The target is the small ribosomal subunit protein uS5 from Bacteria.

Target sequence: MNQRNRGARSRRDRDERPRSEFDQKTLQVRRVTRVTSGGKRFNISIVLAIGNHRGSVGIGTGKGLDTALALDKALKSAKKNLLLIPVTKTMSIPHRVESKYGSAEVLIMPAPRRGNIAGSAMRSIFNLAGLKDINSKILSGSKNKLNIARATIEALRKLKPVKK

Our binder is an antibody Fv, its heavy-chain and light-chain each numbered sequentially as shown, and it starts here: VH: EVQLVQSGGGLVKPGGSLRLSCAASGITDSNFTMSWVRQAPGKGLEWVSVIYPNGNTLYADSVKGRFTISRDNSKNTLYLQMNSLRAEDTAVYYCARRRNFYGVLFLIIYWGQGTLVTVSS VL: DIQMTQSPSSLSASVGDRVTITCRASQSVLLDLNWYQQKPGKAPKLLIYAAMALKSGVPSRFSGSGSETEFTLTISSLHPDDFATYYCQQPDFLQPFTFGQGTKVEIK

Modelled complex:
Amino acid sequence: MNQRNRGARSRRDRDERPRSEFDQKTLQVRRVTRVTSGGKRFNISIVLAIGNHRGSVGIGTGKGLDTALALDKALKSAKKNLLLIPVTKTMSIPHRVESKYGSAEVLIMPAPRRGNIAGSAMRSIFNLAGLKDINSKILSGSKNKLNIARATIEALRKLKPVKK
Amino acid sequence: EVQLVQSGGGLVKPGGSLRLSCAASGITDSNFTMSWVRQAPGKGLEWVSVIYPNGNTLYADSVKGRFTISRDNSKNTLYLQMNSLRAEDTAVYYCARRRNFYGVLFLIIYWGQGTLVTVSS
Amino acid sequence: DIQMTQSPSSLSASVGDRVTITCRASQSVLLDLNWYQQKPGKAPKLLIYAAMALKSGVPSRFSGSGSETEFTLTISSLHPDDFATYYCQQPDFLQPFTFGQGTKVEIK
């Protein structure tokens, strides 16, 4: 918004300048209680998905004493683990893949001219990656959104570019 | 700093057409998600349409089939083509851009100044 | 689609009053909720993001709380500049982002 909120520029105001174009979605939020000799303390634990809508997507985690700090750490973690998907010319995928993470098992395949067919957790990952024309299915009974999202990333990691 | 300057509003009869424009400075290409949001007189904010960096678009049910969002990257300009206008489309229309990455959620920080569209006989 | 319901739709208050506005989401948005302030004839202004994080330059009398489906915006001591309409907004990109219907804060 405005960089002059106290006259002097802060480190946070400089950091608000345009940078890389990642959208993000919170996948999980937890309060983490820590017991110390001085009593109970709280941290917030966040799992974050990020993507540039042009073939890159990642998941990261972060903890902090407040939401902004935890989000910043989760973002740095997600960028460190960024996956570059070998997308086709139409922003789809070249072949069928499947993977498992915990109790979640997912199947992902191209679906020409059909748009994205996915459950909400998988759809989040596909949209962040900018993927089009994807058919997908959750092969397990799992409803754990984080495990489904991680299984989706692991399936996408198995994609190989098609020559030509 | 991003500035969004809007144009193209006005008075139009029911069934007519208008094209709204939103010129952006500081935007380099199609990397950004851009949206249209409207506000009927005395009413709240209503999302209208969005265009994503990969070119995908979405529309509110109330405008689907009548409105078309588009973007000309060479001019850094967002458009809303409004056809078959109805009285209930009367509103101030805002273009909006989500803030670029700074470790935070999808924030609508950059708003155009608003353009009034009046649909009446 | 995720529907956002604000309460109350309007309220009257005096300078110095504590004001509380509630927003309910039809399904969980975790922490993905923003609060905007709008004055007549002006575009909306972001106050709070991620349910509780204060935007740079926003006075500390504003605070947000909540998660999942229930969220609250609080103004600890109402200032003359705070008479405006307030909107919650979920910013999910999978579907149209949606606003609450607004809460108008008026001088008593």

Every structure and every binding outcome in what follows is computed, not measured, and may be wrong.

## Variant 1: heavy-chain 101, 103, 106 and light-chain 56

Our first parent is the starting design. We make heavy-chain F101M + G103D + F106L, all in the third heavy-chain loop, plus light-chain S56D in the second light-chain loop. In the parent, Phe106 packs against the target's Asp23 and Gln24, Phe101 and Gly103 make only glancing contacts, and light-chain Ser56 hydrogen-bonds to the target's Asp13.

When introduced into this binder, the four changes are predicted to impair binding to the target. The parent stays. The model gives no trustworthy pose, so there are no new contacts to read. One plausible factor is charge: Gly103 sits near the target's Asp72 and Ser56 near Asp13, so both new acids may face like charge.

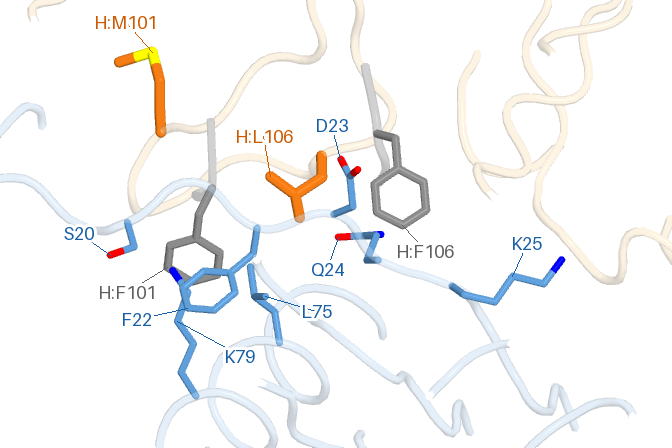
Heavy-chain F101M and F106L, old side chains gray and new ones orange, near the target's Phe22, Asp23, Gln24 and Leu75 in blue. Here and below, any dashes link polar atoms that lie close in one sampled model; some don't hold up in repeat predictions, and the text doesn't count them.

## Variant 2: heavy-chain 32, 54, 101 and 105

From the same parent, we try heavy-chain F32A + N54L + F101N + L105Q. Phe32 packs on the target's Glu21. Asn54 is busier: it packs on Gly130 and Lys132, its side chain hydrogen-bonds to the backbone of Gly130, and its own backbone hydrogen-bonds to Lys132. Phe101 and Leu105 touch the target only lightly.

The predicted binding call for this variant against the target is no change, and the parent stays. Leu54 gives up those hydrogen bonds and packs on the target's Arg54 instead, while Ala32 and Gln105 hold no steady contact. Asn101 packs on Ser20. The pose shifts, and light-chain Asp32 gains a salt bridge with Lys25, an attraction of opposite charges that may offset some of the losses.

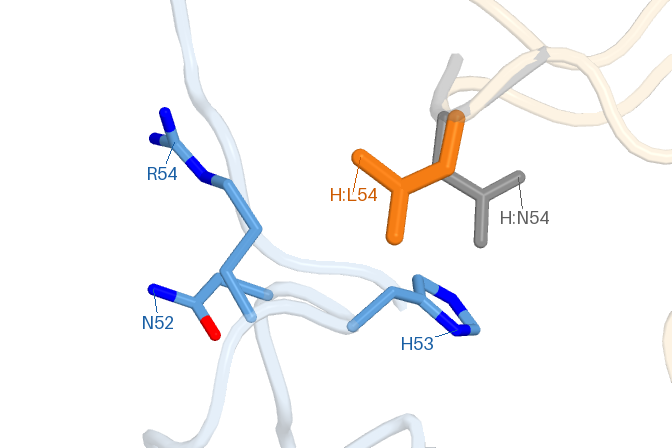
Heavy-chain N54L, with the old binder laid onto the new pose, near the target's Asn52, His53 and Arg54.

## Variant 3: heavy-chain 32, 99 and 101

Next comes heavy-chain F32L + R99L + F101L. Phe32 still packs on Glu21 in the parent, Arg99 has no steady contact, and Phe101 brushes Arg17, Arg19 and Ser20.

This variant's engagement with the target likely remains steady, so the parent is unchanged. Leu32 loses the Glu21 contact, Leu99 packs on Arg19, and Leu101 still only grazes the surface. Nearby, heavy-chain Asp29 gains a salt bridge with the target's Arg54 but also sits close to Glu21, a like charge. Those effects may roughly cancel.

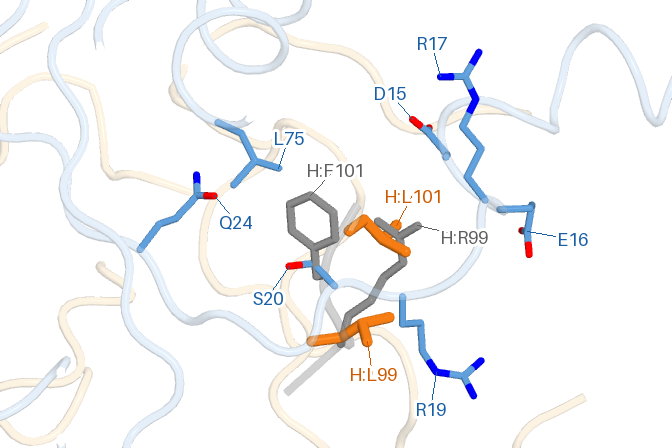
Heavy-chain R99L and F101L near the target's Asp15, Arg17, Arg19 and Ser20.

## Variant 4: heavy-chain 32, 103, 105 and light-chain 30

Now we combine heavy-chain F32S + G103I + L105I with light-chain L30F. Phe32 packs on Glu21, Gly103 and Leu105 make slight contacts around Gln24, and light-chain Leu30, in the first light-chain loop, packs on Thr26 and Leu27.

When introduced into this binder, these changes are predicted to impair binding severely. The parent stays. With no reliable pose, the contacts can't tell us why. Size is one suspect, since Ile103 puts a bulky side chain where glycine had none, but nothing here isolates it.

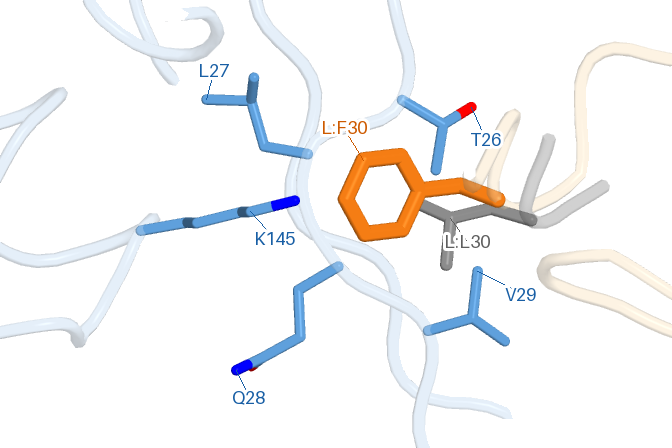
Light-chain L30F near the target's Thr26, Leu27, Gln28 and Val29.

## Variant 5: heavy-chain 31, 32 and 56

Here we make heavy-chain N31D + F32Y + N56S. Asn31 brushes the target's Arg54, Phe32 packs on Glu21, and Asn56 grazes Lys132.

The binding call for this variant is a predicted gain, and all three changes carry forward into a new parent. Tyr32 keeps the packing on Glu21, Asp31 now lies lightly against Glu21, and Ser56 still grazes Lys132. Light-chain Asp32 gains a side-chain hydrogen bond to the backbone of Thr26, while Phe106 stops packing on Asp23. Tyrosine keeps the aromatic ring and adds a polar hydroxyl, which may suit a charged neighbor better than phenylalanine does.

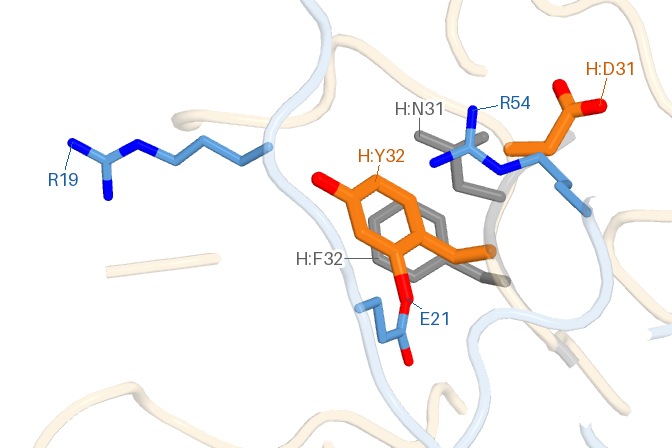
Heavy-chain N31D and F32Y near the target's Arg19, Glu21 and Arg54.

## Variant 6: heavy-chain 53, 100 and light-chain 53, 93

On the new parent, we try heavy-chain P53I + N100I with light-chain A53H + F93I. Heavy-chain Pro53 packs on the target's His53 and Arg54, and Asn100 brushes Phe22. Light-chain Ala53 packs on Ala68, and Phe93 covers Asp23, Lys25, Asn127 and Leu128.

This variant's engagement with the target likely fades, and by a large margin. The parent stays. No dependable pose emerges. Light-chain His53 is much larger than the alanine it replaces against Ala68, so crowding is possible, but four changes arrive together and none can be singled out.

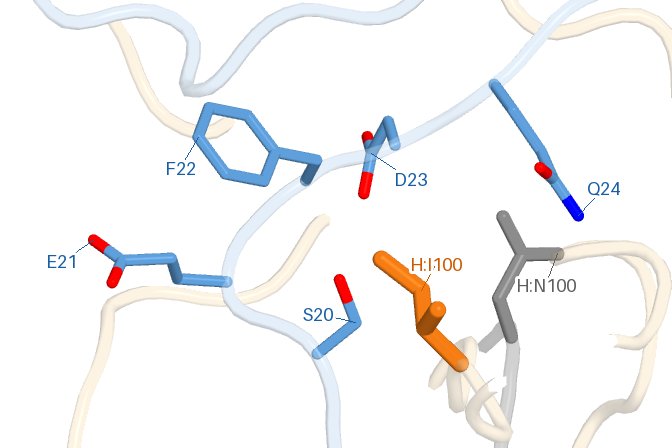
Heavy-chain N100I near the target's Ser20, Glu21, Phe22, Asp23 and Gln24.

## Variant 7: heavy-chain 100, 104, 106 and light-chain 93

We bring back light-chain F93I, now with heavy-chain N100F + V104G + F106M. In the parent, Asn100 only brushes Phe22, Val104 has no steady contact, Phe106 packs on Leu71, and light-chain Phe93 covers the same four residues as before.

When introduced into this binder, the set is predicted to improve binding to the target. All four changes become part of the parent. Phe100 now packs on Phe22 and Gln24, Gly104 skims Asp72 and Leu75, and Met106 loses its steady contact. Light-chain Ile93 keeps Asp23, Lys25 and Leu128 but drops Asn127. The aromatic contact between Phe100 and Phe22 probably helps, though the credit belongs to the set.

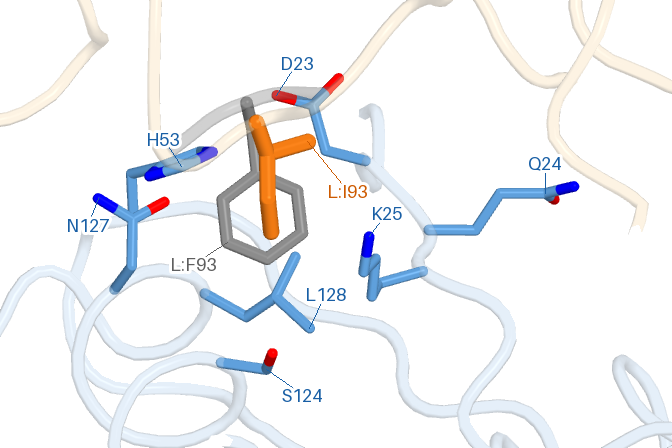
Light-chain F93I near the target's Asp23, Lys25, Asn127 and Leu128.

## Variant 8: light-chain 31 and 94

Two light-chain changes this time: L31Q + L94Y. Leu31 packs on the target's Val29 and Ile46, and Leu94 packs on Arg123, Ser124 and Asn127.

The binding call against the target is a large predicted loss, and the parent stays. Again we have no pose to trust. Gln31 would set a polar side chain against two hydrophobic residues, a likely mismatch, but Tyr94 could share the blame.

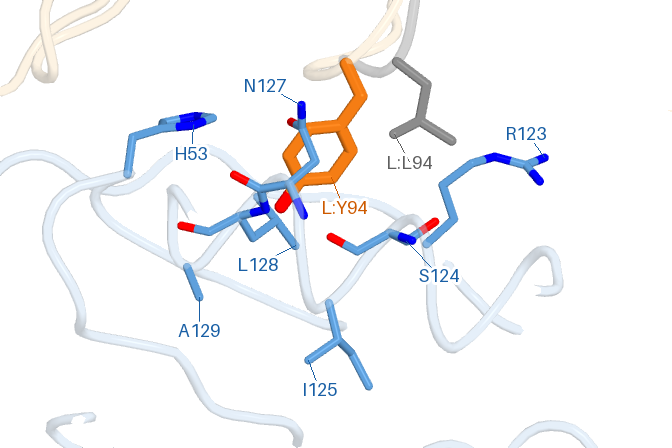
Light-chain L94Y, laid onto the earlier design's pose, near the target's Arg123, Ser124, Asn127 and Leu128.

## Variant 9: light-chain 30 and 94

We stay on the light-chain with L30K + L94I. Leu30 packs on Thr26 and Leu27, and Leu94 packs on Arg123, Ser124 and Asn127.

This variant's engagement with the target likely fades, so the parent holds. Lys30 keeps Thr26 but loses Leu27, and Ile94 trades Asn127 for Ser120. On the heavy-chain, Arg99 loses a backbone hydrogen bond to Glu21 and Phe100 loses its packing on Gln24. A charged lysine is a poor partner for Leu27, which may be part of the problem.

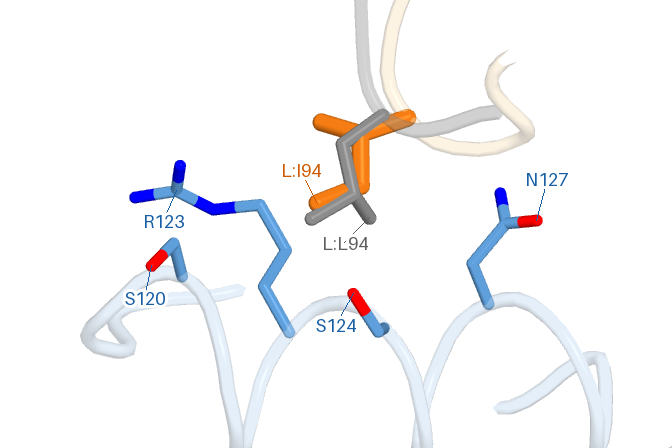
Light-chain L94I near the target's Ser120, Arg123, Ser124 and Asn127.

## Variant 10: heavy-chain 53 and 99

Now heavy-chain P53W + R99N. Pro53 packs on the target's His53 and Arg54. Arg99, which had no steady contact in the starting design, now packs on Glu21 and hydrogen-bonds to it through its backbone.

When introduced into this binder, the pair is predicted to impair binding badly. The parent stays, and the new pose is too uncertain to read. Asn99 removes a positive charge beside an acid, which may hurt, but the much bulkier Trp53 is an equally open suspect.

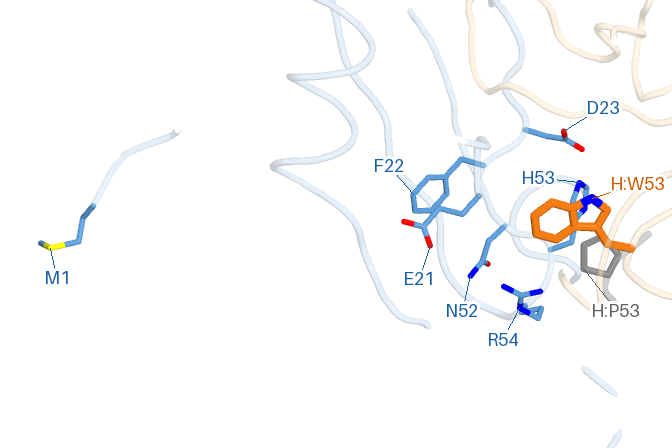
Heavy-chain P53W near the target's Asn52, His53 and Arg54.

## Variant 11: heavy-chain 31 and 32

We return to the first heavy-chain loop with D31E + Y32L. Asp31 brushes Arg54, and Tyr32 packs on Glu21.

The binding call is a predicted loss, and the parent stays. Glu31 makes a backbone hydrogen bond to Arg54, and Leu32 still packs on Glu21. The pose shifts, however: Arg99 loses its backbone hydrogen bond to Glu21, light-chain Ala53 leaves Ala68, and light-chain Ile93 leaves Asp23. Losing tyrosine's polar hydroxyl beside an acid may contribute.

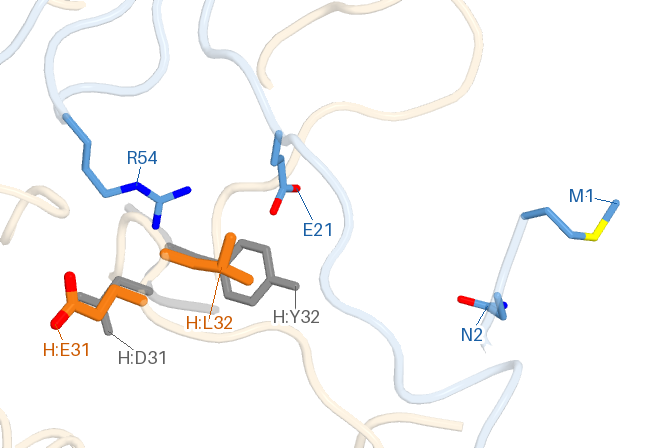
Heavy-chain D31E and Y32L near the target's Glu21 and Arg54.

## Variant 12: heavy-chain 53, 100, 102 and 104

Four heavy-chain changes: P53L + F100Y + Y102K + G104R. Pro53 packs on His53 and Arg54, Phe100 on Phe22 and Gln24. Tyr102 brushes Lys79, and Gly104 skims Asp72 and Leu75.

This variant's engagement with the target likely fades, again by a large margin. The parent stays, with no believable pose to examine. Lys102 would bring a positive charge toward Lys79, so repulsion is a reasonable guess for part of the loss.

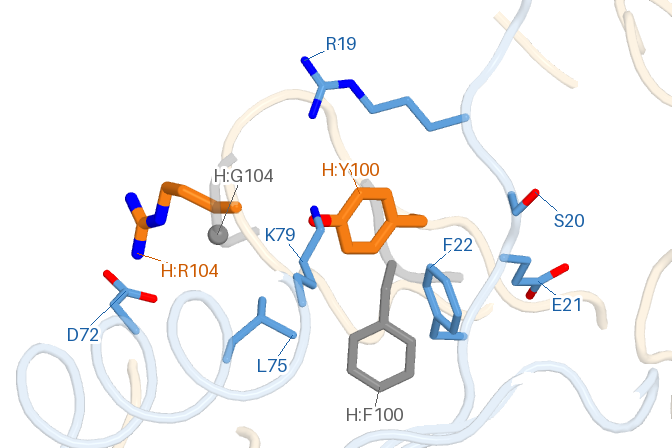
Heavy-chain F100Y and G104R near the target's Phe22, Asp72, Leu75 and Lys79.

## Variant 13: heavy-chain 101 and light-chain 94

We combine heavy-chain F101G with light-chain L94N. Phe101 only brushes Lys79, while Leu94 packs on Arg123, Ser124 and Asn127.

When introduced into this binder, the two changes are predicted to improve binding to the target, and both join the parent. Asn94 now hydrogen-bonds to Ser124 and Asn127, Gly101 makes no steady contact, and Arg99 loses its backbone hydrogen bond to Glu21. A polar side chain facing polar neighbors is the likeliest help, although F101G comes along with it.

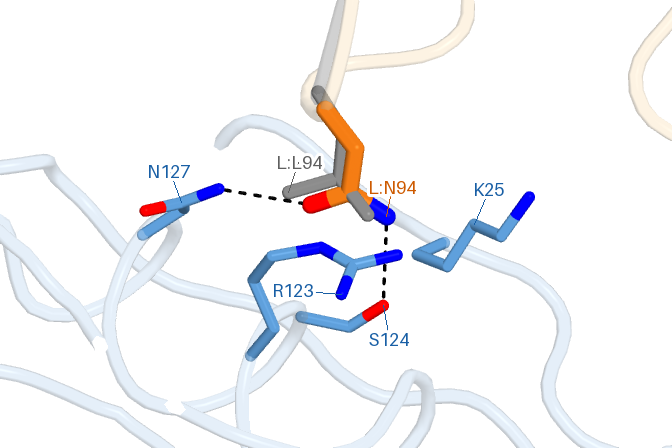
Light-chain L94N near the target's Lys25, Arg123, Ser124 and Asn127.

## Variant 14: heavy-chain 33, 54, 105 and 106

Next is heavy-chain T33H + N54H + L105F + M106R. Thr33 makes a backbone hydrogen bond to Glu21. Asn54 packs on Met91 and Gly130 and hydrogen-bonds with His53, Gly130 and Lys132. Leu105 packs on Gln24 and Leu71, and Met106 on Asp23.

The binding call is a predicted loss, so the parent stays. His33 picks up Asp23, and His54 keeps Gly130 packing and the Lys132 bond but loses its hydrogen bond to Gly130. Phe105 moves to Arg14, Asp15 and Arg17, and Arg106 merely brushes Gln24. As the pose shifts, Tyr32 leaves Glu21 and Arg99 ends up close to the target's Arg19, where like charges probably repel.

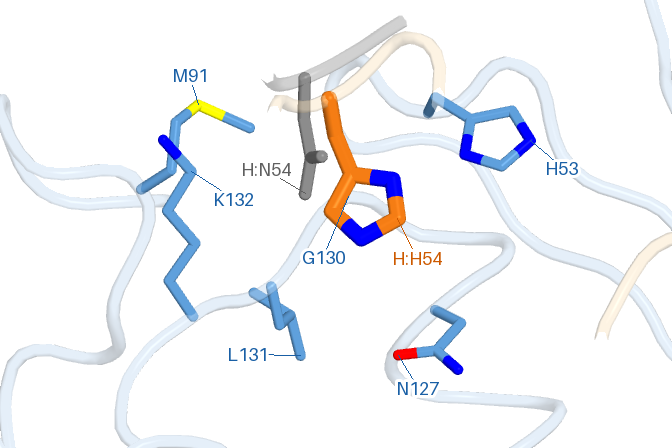
Heavy-chain N54H near the target's His53, Met91, Gly130 and Lys132.

## Variant 15: heavy-chain 32, 98 and 102

Here we make heavy-chain Y32R + R98N + Y102M. Tyr32 packs on Glu21, Arg98 forms a salt bridge with Asp23, and Tyr102 has no steady contact.

This variant's engagement with the target likely fades, and the parent stays. Arg32 does gain salt bridges with Glu21 and Asp23, but Asn98 has only a hydrogen bond to Asp23, and Met102 touches nothing steadily. Light-chain Asp32 also stops packing on Thr26. The new charge pairs may simply not repay what Arg98 and Tyr32 provided.

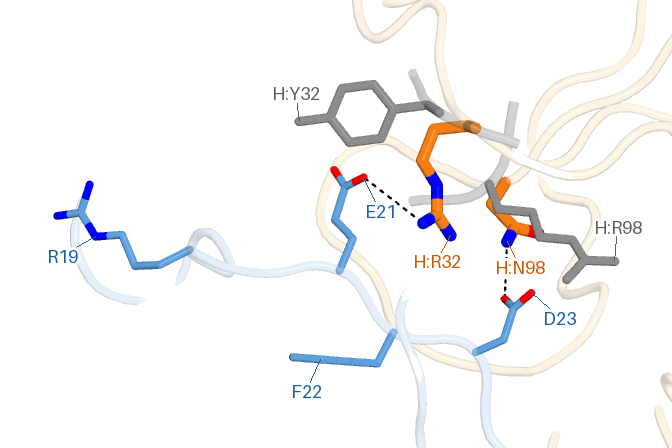
Heavy-chain Y32R and R98N near the target's Glu21, Phe22 and Asp23.

## Variant 16: heavy-chain 105 and light-chain 52

We pair heavy-chain L105G with light-chain M52K. Leu105 packs on Gln24 and Leu71, and light-chain Met52 packs on Thr67.

When introduced into this binder, the pair is predicted to improve binding to the target, and both changes are kept. Yet Gly105 only skims Gln24 and Asp72, Lys52 only grazes Thr67, and light-chain Leu31 loses Ile46. Heavy-chain Thr33 does gain a hydrogen bond to Asp23, but on balance the contacts don't explain the gain.

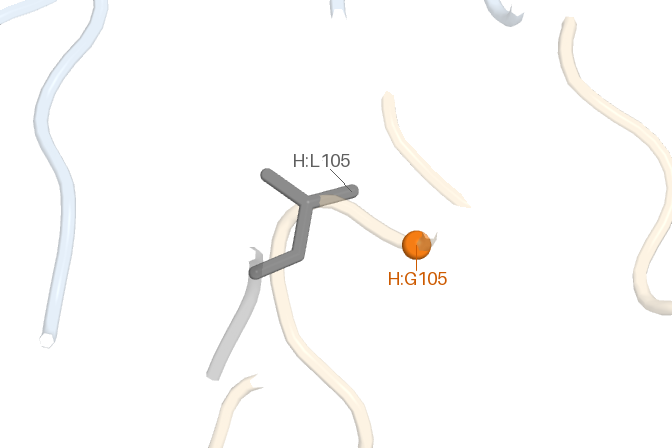
Heavy-chain L105G, with the old binder laid onto the new pose and no target residue close enough to be drawn.

## Where we end up

This last variant is the overall best, predicted to bind far better than the starting design, with moderate confidence in its interface: VH: EVQLVQSGGGLVKPGGSLRLSCAASGITDSDYTMSWVRQAPGKGLEWVSVIYPNGSTLYADSVKGRFTISRDNSKNTLYLQMNSLRAEDTAVYYCARRRFGYGGGMLIIYWGQGTLVTVSS VL: DIQMTQSPSSLSASVGDRVTITCRASQSVLLDLNWYQQKPGKAPKLLIYAAKALKSGVPSRFSGSGSETEFTLTISSLHPDDFATYYCQQPDINQPFTFGQGTKVEIK

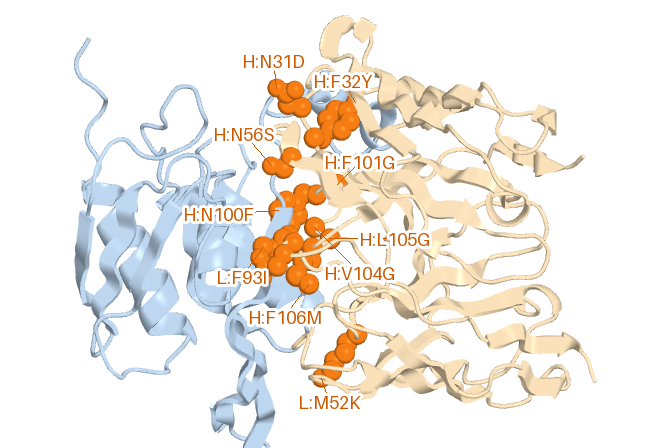
The whole final complex, target pale blue and binder pale orange, with the side chains that differ from the start shown as orange spheres.

## What this target wants from a binder

The predictions favor a binder that matches the target's mix of charged, polar and hydrophobic patches. Around Glu21 and Asp23, they favor heavy-chain Arg97, Arg98 and Arg99, with Tyr32 alongside. Position 32 tolerates several residues in the starting design, but once tyrosine is in place, both variants that replace it do worse. Asp31 ends in a salt bridge with the target's Arg54.

At heavy-chain 53, keep the compact proline against His53 and Arg54: isoleucine, tryptophan and leucine all appear in badly losing variants, though never alone. Asn54 suits Gly130 and Lys132, but leucine there came with no predicted change. Phe100 offers an aromatic surface to Phe22.

On the light-chain, Leu30 and Leu31 want to stay hydrophobic against Leu27 and Val29. Asp32 and Asp92, never changed here, serve Thr26 and Lys25. Ile93 works beside Leu128, and position 94 favors a small polar asparagine near Ser124 and Asn127 over leucine, isoleucine or tyrosine.

Along heavy-chain 101 to 105, glycine appears in every improved version of positions 101, 104 and 105, while bulk or charge at 103 and 104 accompanies losses. Avoid acids near Asp13 and Asp72, and extra positive charge near Lys79 or Arg19. Since nearly every change travels in company, each of these lessons is a lead to test one change at a time.